An exposed strand edge needs backbone hydrogen bonds, while the helical surface beside it mixes small and nonpolar side chains with charged ones. A binder at this site on bacterial phosphinothricin acetyltransferase has to accommodate both.

The target sequence is MTARFEMRDARQDDGAALARIYNHYIRETVITFEVEELGDAEMSARVTKIQAAGLPWLVAERDGAVRGFAYAGPFRERAAYAHTLETSVYLDLAARGSGLGTALFAELFARLADLDQGHSPHAPVHALMGVIALPNDASVALHERFGMKHVGTFPEVGRKFDRWIDVGYWQATLD

The starting design, a minibinder of 79 residues, is SIEPGALKSEFQYDKDAKVKIEVGDKKIRIEIEERDKKGNETTFVIERENHLSKEEHMKKSEKFAKEFIEIMKADAKER

Modelled complex:
Amino acid sequence: MTARFEMRDARQDDGAALARIYNHYIRETVITFEVEELGDAEMSARVTKIQAAGLPWLVAERDGAVRGFAYAGPFRERAAYAHTLETSVYLDLAARGSGLGTALFAELFARLADLDQGHSPHAPVHALMGVIALPNDASVALHERFGMKHVGTFPEVGRKFDRWIDVGYWQATLD
Amino acid sequence: SIEPGALKSEFQYDKDAKVKIEVGDKKIRIEIEERDKKGNETTFVIERENHLSKEEHMKKSEKFAKEFIEIMKADAKER
């Protein structure tokens, strides 16, 4: 079996493909706490906002079709959090189990480690947070593979599909 | 070739992994070919914009590719 994935920065015309992938998680999973599906334009606006802040949004393609994405955004909005980002990765169902999540995170972490060496206007990054609805062994394994450590779990802080959901926090410090 | 005058590097990392890197004035392309123990072959092509000198970014790209291969090996063992 031979597979070829191309990873690149997101473009404005990716909105439909990103929304399609993300909306599956909105409808069918607790992996995102969003509950209303996004349109193509709203997804493109989110990509624009992240990239305008000087942060990476990465897309993986196979045979010209988008199969996954990863990005970093603000962990919290208040100004004192400016040096801490939250990392996110979402895969098309057909791409799960292929190592694509690890490949996307490898490139994402490389971009974030060198953020101040590029032309990014973003403040230096001190910490990365992975925020994981539990249980999710695959996501936990992914985050821990990149050296992130569990720092806490908030029991029953989320509610979706008429059930209470625990949220775990994994952290890496880059300094 | 991604650009005229791009720096190029190609090397076999081990028996199961090969790396090809091109660094141009504007773009960087890193291609990593891997074969797992089950015989599956996967190629990852990473494209970046270049913000550094060609020589400096070539060194960083080679380091990244070696680290990428090692973390993909760790991922494969856990699957």

All structures and binding outcomes here come from computation, and none has been measured.

At the start, the binder's fourth strand pairs with the target backbone from Met1 to Met7. The binder's helix lays Phe64, Phe68, Ile71 and Met72 along the target helix that includes Thr102, Ala103, Ala106 and Ala110, and its Asp75 and Glu78 form salt bridges with target Arg145. Every substitution is in the binder, and each trial is compared with the current lead, initially the starting design.

Trial 1, p.Phe44Trp/p.Met72Gln/p.Asp75Trp, leaves computed binding about the same and is not kept. On the pairing strand, the larger Trp44 trades target Met7 for Gly99 and Leu100. In the helix, Gln72 loses target Ala103 but hydrogen bonds to the Gly99 backbone, while Trp75 gives up the hydrogen bond to target Thr102 and the Arg145 salt bridge, lying instead along Gly97 to Gly99 and against Arg145. Gains and losses may cancel.

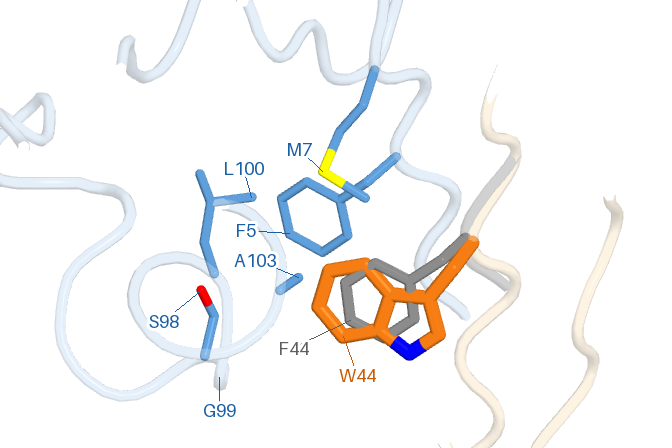
The p.Phe44Trp substitution, with the old side chain gray, the new one orange, and target residues including Phe5, Met7, Leu100 and Ala103 blue. Throughout, dashed lines are the polar contacts of just the one model drawn; the text follows the consensus of the predictions, so the two can differ.

Trial 2, p.Arg29Ile/p.Arg79Glu, makes no clear difference to predicted binding, so the starting design stays. Removing Arg29 from the third strand relieves a likely repulsion from target Arg4 but sacrifices a salt bridge with Glu6. At the binder's end, Glu79 loses the arginine's hydrogen bond to the target Gly97 backbone.

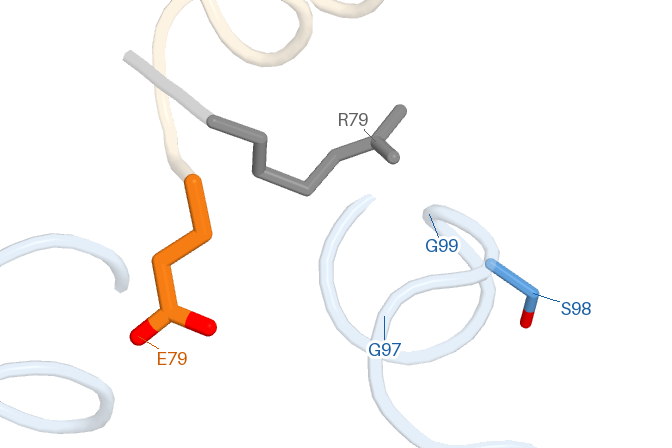
The p.Arg79Glu substitution beside target Gly97, Ser98 and Gly99.

With p.Phe44Trp/p.Glu47Tyr in trial 3, computed binding goes up, and this design becomes the current lead. Trp44 again sits among target Phe5, Gly99, Leu100 and Ala103. Further along the strand, Glu47 lies close to the like charge of target Glu6, whereas Tyr47 rests against Glu6 and Arg8 and preserves the backbone hydrogen bonds. Replacing repulsion with packing is a plausible benefit, although neither substitution is tested alone.

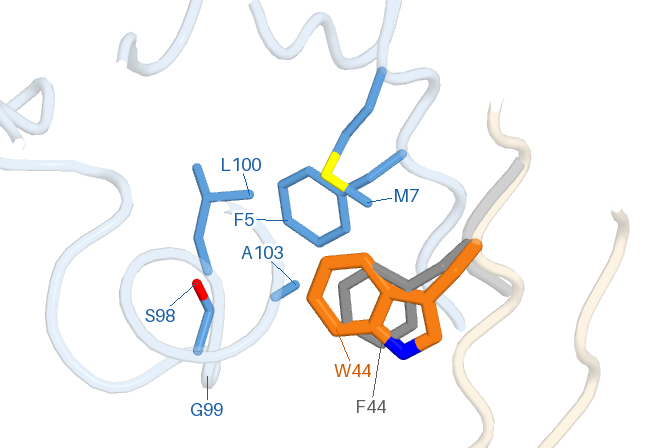
The p.Phe44Trp substitution among target Phe5, Met7, Gly99, Leu100 and Ala103.

Trial 4, p.Ile46Phe/p.Phe68Ile/p.Arg79Thr, is predicted to weaken binding and is dropped. Phe46 adds target Ala103 to its strand position's contacts, but the shorter Ile68 on the helix no longer reaches target Met7, and Thr79 lets go of target Gly97. Moving an aromatic ring from helix to strand may fit this nonpolar patch less well.

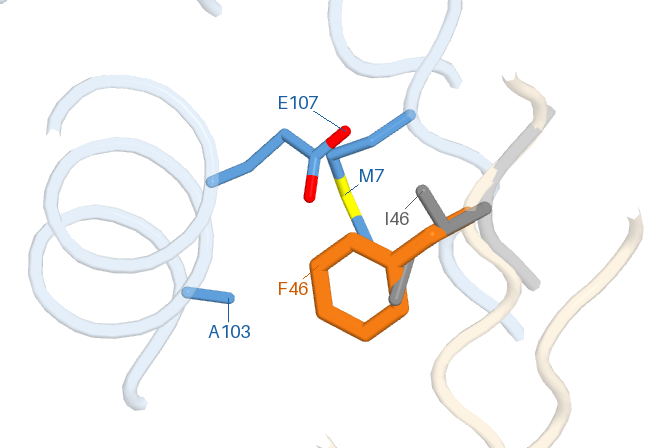
The p.Ile46Phe substitution with target Met7, Ala103 and Glu107.

Computed binding holds level in trial 5, p.His51Asn/p.Ala74Glu, and the current lead stands. In the loop after the pairing strand, Asn51 stays against target His119 and adds a hydrogen bond to it. On the helix, Glu74 only grazes target Arg145, as the alanine does. Binder Glu49 also comes near target Asp9, a potentially repulsive pairing.

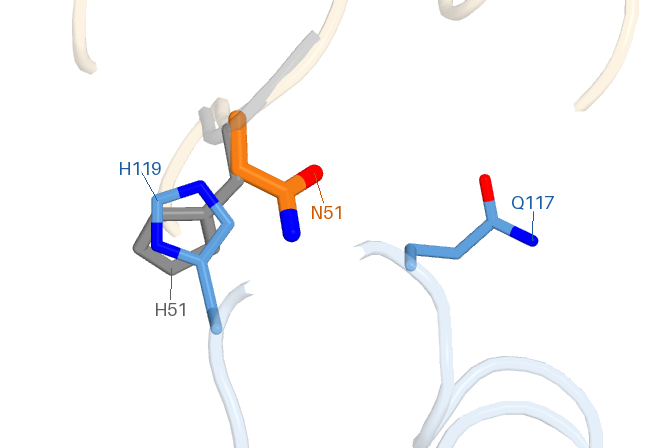
The p.His51Asn substitution near target Gln117 and His119.

Trial 6, p.Asp25Lys/p.His57Gln/p.Ala74Glu, is predicted to strengthen binding, and all three substitutions enter the current lead. Glu74 now lies against target Arg145, a suitable neighbour for an acid, though no salt bridge appears. Loop position 25 and helix position 57 have no lasting contact with the target before or after. Since Glu74 also features in the neutral trial 5, the contacts do not fully explain the gain.

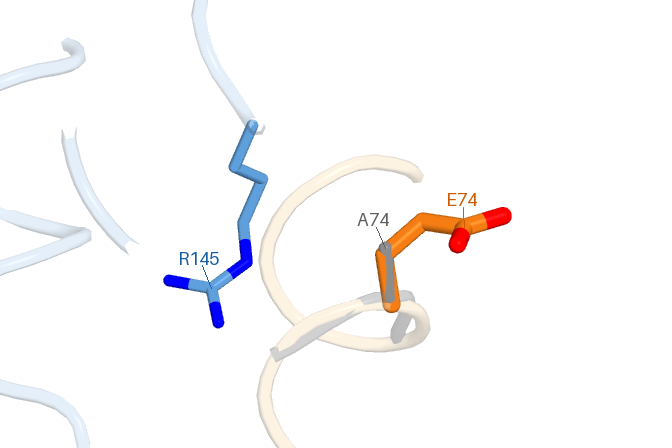
The p.Ala74Glu substitution next to target Arg145.

In trial 7, p.Asn40Trp/p.Trp44Glu/p.Asp75His, computed binding goes down sharply, and the design is discarded. The binder cannot be placed reliably, so there are no new contacts to read. A carboxylate probably suits the nonpolar surroundings of Trp44 poorly. However, the side chains bonding to target Met1, Thr102 and Arg145 are replaced too, so position 44 cannot take the blame alone.

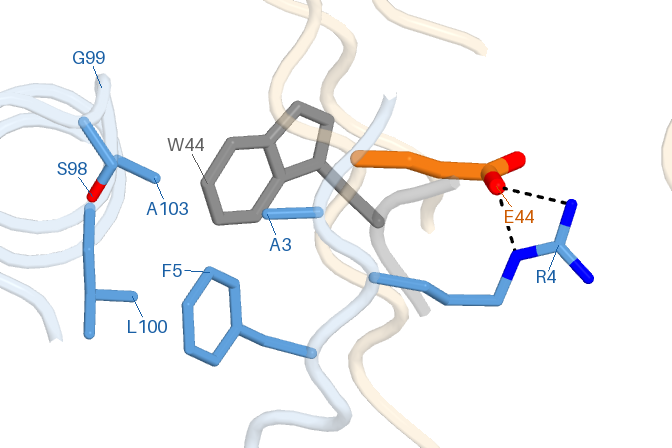
The p.Trp44Glu substitution with target residues including Phe5, Gly99, Leu100 and Ala103.

Trial 8, p.Lys8Glu/p.Tyr47Phe/p.His51Tyr, is predicted to weaken binding greatly and is not carried forward. The binder shifts along the target strand, with binder Thr43 and Val45 gaining backbone bonds to target Met1 and Ala3, respectively. Phe47 lacks the tyrosine's contacts with target Arg8 and Arg111, and Tyr51 leaves target Gly118 and His119 for Arg111 and Asp114. Position 8, on the binder's first strand, stays out of contact. Disturbed strand pairing may explain the loss, but which substitution causes it is unresolved.

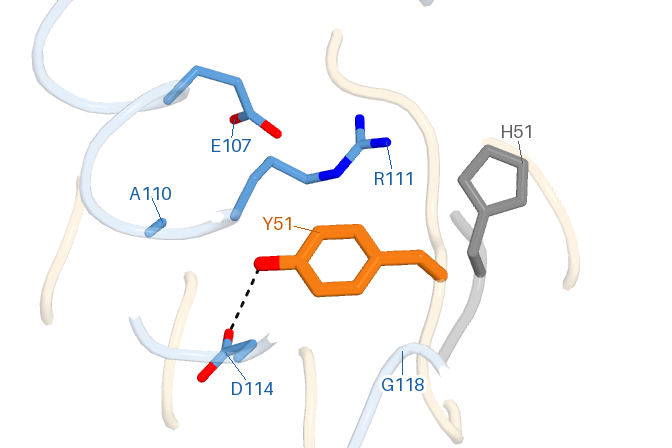
The p.His51Tyr substitution near target Arg111, Asp114 and Gly118, with the old binder laid onto the new pose.

For p.His51Asn/p.Ile71Val in trial 9, predicted binding is essentially unchanged, and neither is adopted. Asn51 loses target His119 but hydrogen bonds to the backbone of Gln117 as well as Gly118. On the helix, Val71 still reaches target Thr102, Arg145 and Phe146, suggesting that a slightly smaller branched side chain suffices.

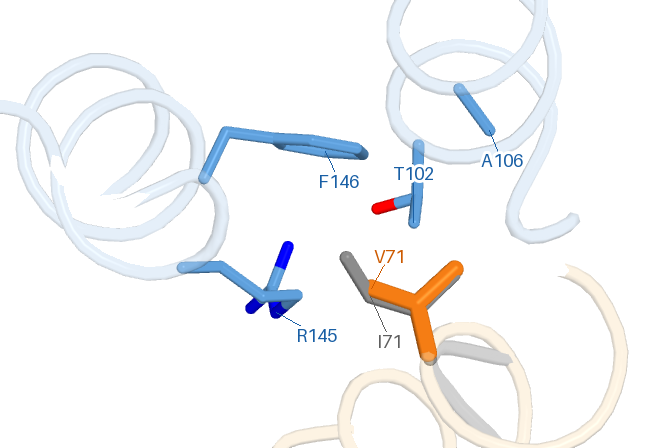
The p.Ile71Val substitution among target Thr102, Ala106, Arg145 and Phe146.

Trial 10 introduces p.Asn40Glu/p.Phe68Tyr/p.Asp75Phe, and computed binding goes down, leaving the current lead in place. At the start of the pairing strand, Glu40 loses hold of target Met1. Tyr68 loses target Met7, and Phe75 touches target Gly99, Thr102 and Arg145 without the aspartate's hydrogen bond or salt bridge. Packing also thins at binder Trp44, Phe64 and Ile71, so the bulkier helix face may seat less well.

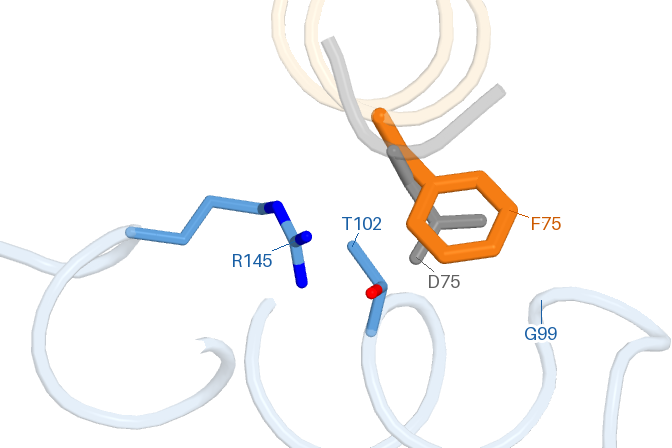
The p.Asp75Phe substitution beside target Gly99, Thr102 and Arg145.

Trial 11, p.Met58Ala/p.Met72Leu, has little effect on computed binding and is set aside. Both positions are helical, but 58 makes no steady contact in either form. Leu72 retains target Gly99 and Thr102 while losing Ala103, so another nonpolar side chain appears able to stand in for methionine.

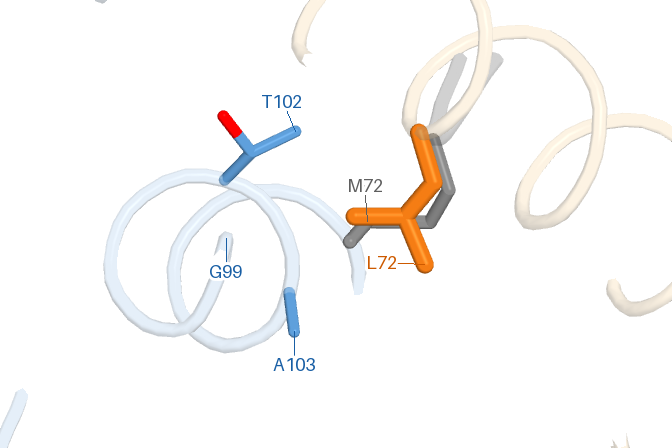
The p.Met72Leu substitution with target Gly99, Thr102 and Ala103.

With p.His51Asn/p.Lys63Ala, trial 12 roughly matches the current lead in predicted binding and does not replace it. Asn51 touches target Gly118 but lacks the histidine's hydrogen bond there and its contact with His119. Helix position 63 does not engage the target either way. Asparagine's contacts vary across three neutral trials, which suggests that no particular hydrogen bond from position 51 is essential.

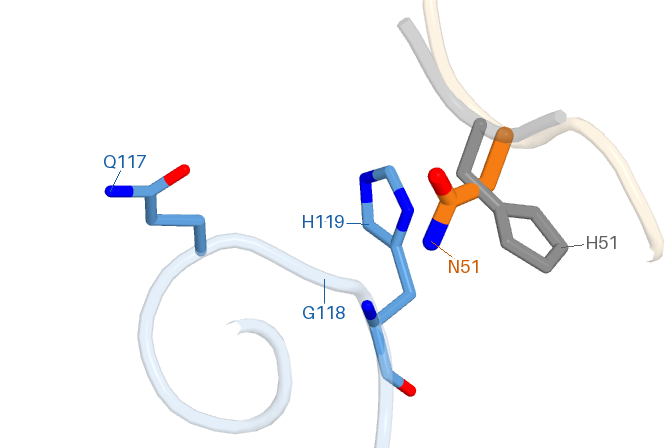
The p.His51Asn substitution beside target Gln117, Gly118 and His119.

Trial 13, p.Leu52Pro/p.Phe64Leu/p.Met72Arg, sends computed binding far down and is rejected. Where Phe64 spans target Ala106, Glu107 and Ala110, leucine reaches only Ala110. Arg72 hydrogen bonds to the target Gly99 backbone but loses the methionine's packing. Pro52 gives up a faint contact with target Gln117 and may also constrain the binder's loop. Lost packing along the helix is a likely cause, though the effects cannot be separated.

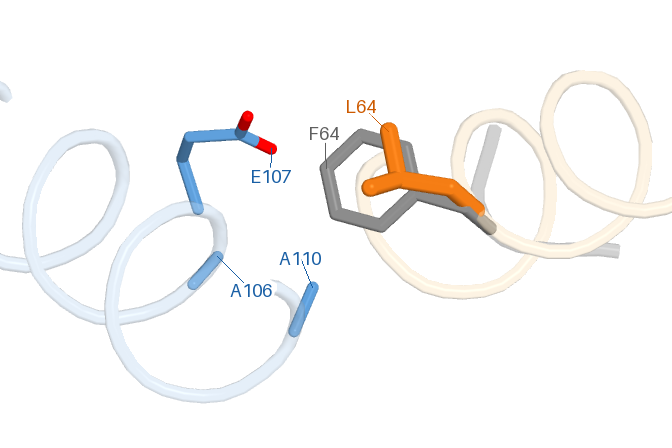
The p.Phe64Leu substitution facing target Ala106, Glu107 and Ala110.

In trial 14, p.Asn40Met/p.Tyr47His, computed binding stays about where it is, as does the current lead. Met40 remains against target Met1 without the asparagine's hydrogen bond. His47 keeps the backbone bonds and the contact with target Arg8, and hydrogen bonds to Glu6. A different polar ring therefore seems acceptable between these opposite charges.

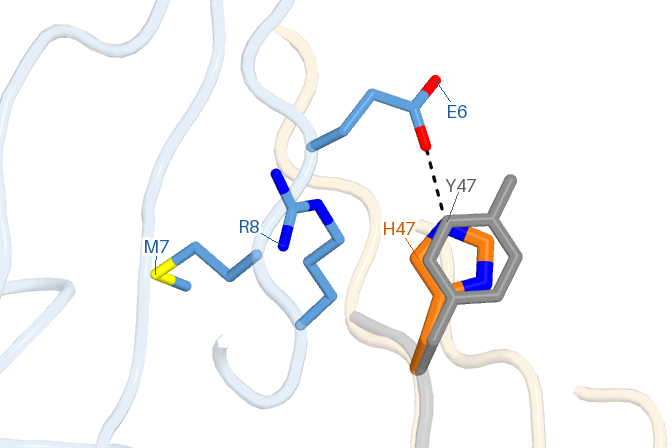
The p.Tyr47His substitution alongside target Glu6, Met7 and Arg8.

Trial 15, p.Glu41Arg/p.Thr43Trp/p.Glu74Ile, brings no appreciable change in predicted binding and is not retained. Strand positions 41 and 43 keep their backbone bonds, which need no particular side chain, and Trp43 leans on target Arg4 as threonine does. Ile74 maintains contact with target Arg145, suggesting that the charge at 74 is dispensable.

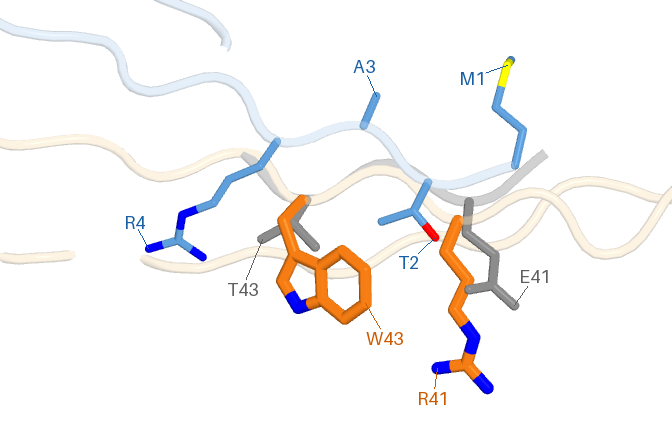
The p.Glu41Arg/p.Thr43Trp substitutions along target Met1, Thr2, Ala3 and Arg4.

The best design overall comes from trial 6. It carries p.Asp25Lys/p.Phe44Trp/p.Glu47Tyr/p.His57Gln/p.Ala74Glu, has a confidently modelled interface, and is predicted to bind far more strongly than the starting design.

Its sequence is SIEPGALKSEFQYDKDAKVKIEVGKKKIRIEIEERDKKGNETTWVIYRENHLSKEEQMKKSEKFAKEFIEIMKEDAKER

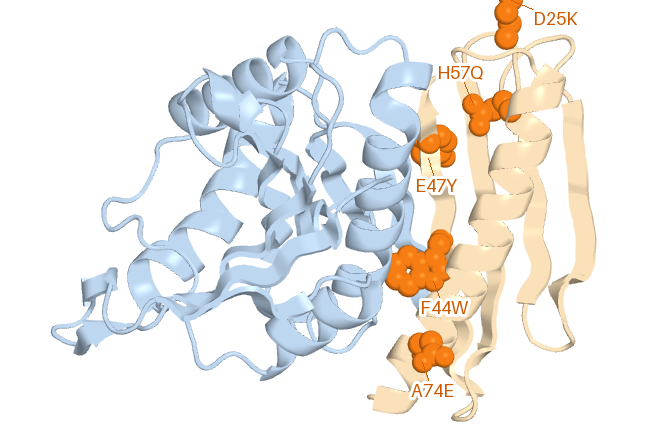
The whole final complex, with the target pale blue, the binder pale orange, and side chains that differ from the start as orange spheres.

The predictions favor a binder whose residues 41 to 47 pair in register with target Met1 to Met7. Side chains at 41 and 43 can vary. Position 44 suits an aromatic ring against target Phe5 and Ala103, and 47 suits a polar ring, tyrosine or histidine, beside target Glu6 and Arg8. In the following loop, histidine or asparagine serves at 51.

On the binder's helix, the favored pattern is phenylalanine at 64 and 68, isoleucine or valine at 71, and methionine or leucine at 72. Around this nonpolar face, the best design keeps Asp75 and Glu78 paired with target Arg145, Lys60 with target Asp114, and Arg48 with target Glu107, although the value of these salt bridges is not tested separately.

The predictions argue for avoiding acids at 44 and 47, smaller side chains at 64 or 68, tyrosine at 68, arginine at 72, and combinations that shift the strand, such as the one containing Phe47 and Tyr51. Each of these cautions is inferred from substitutions made together.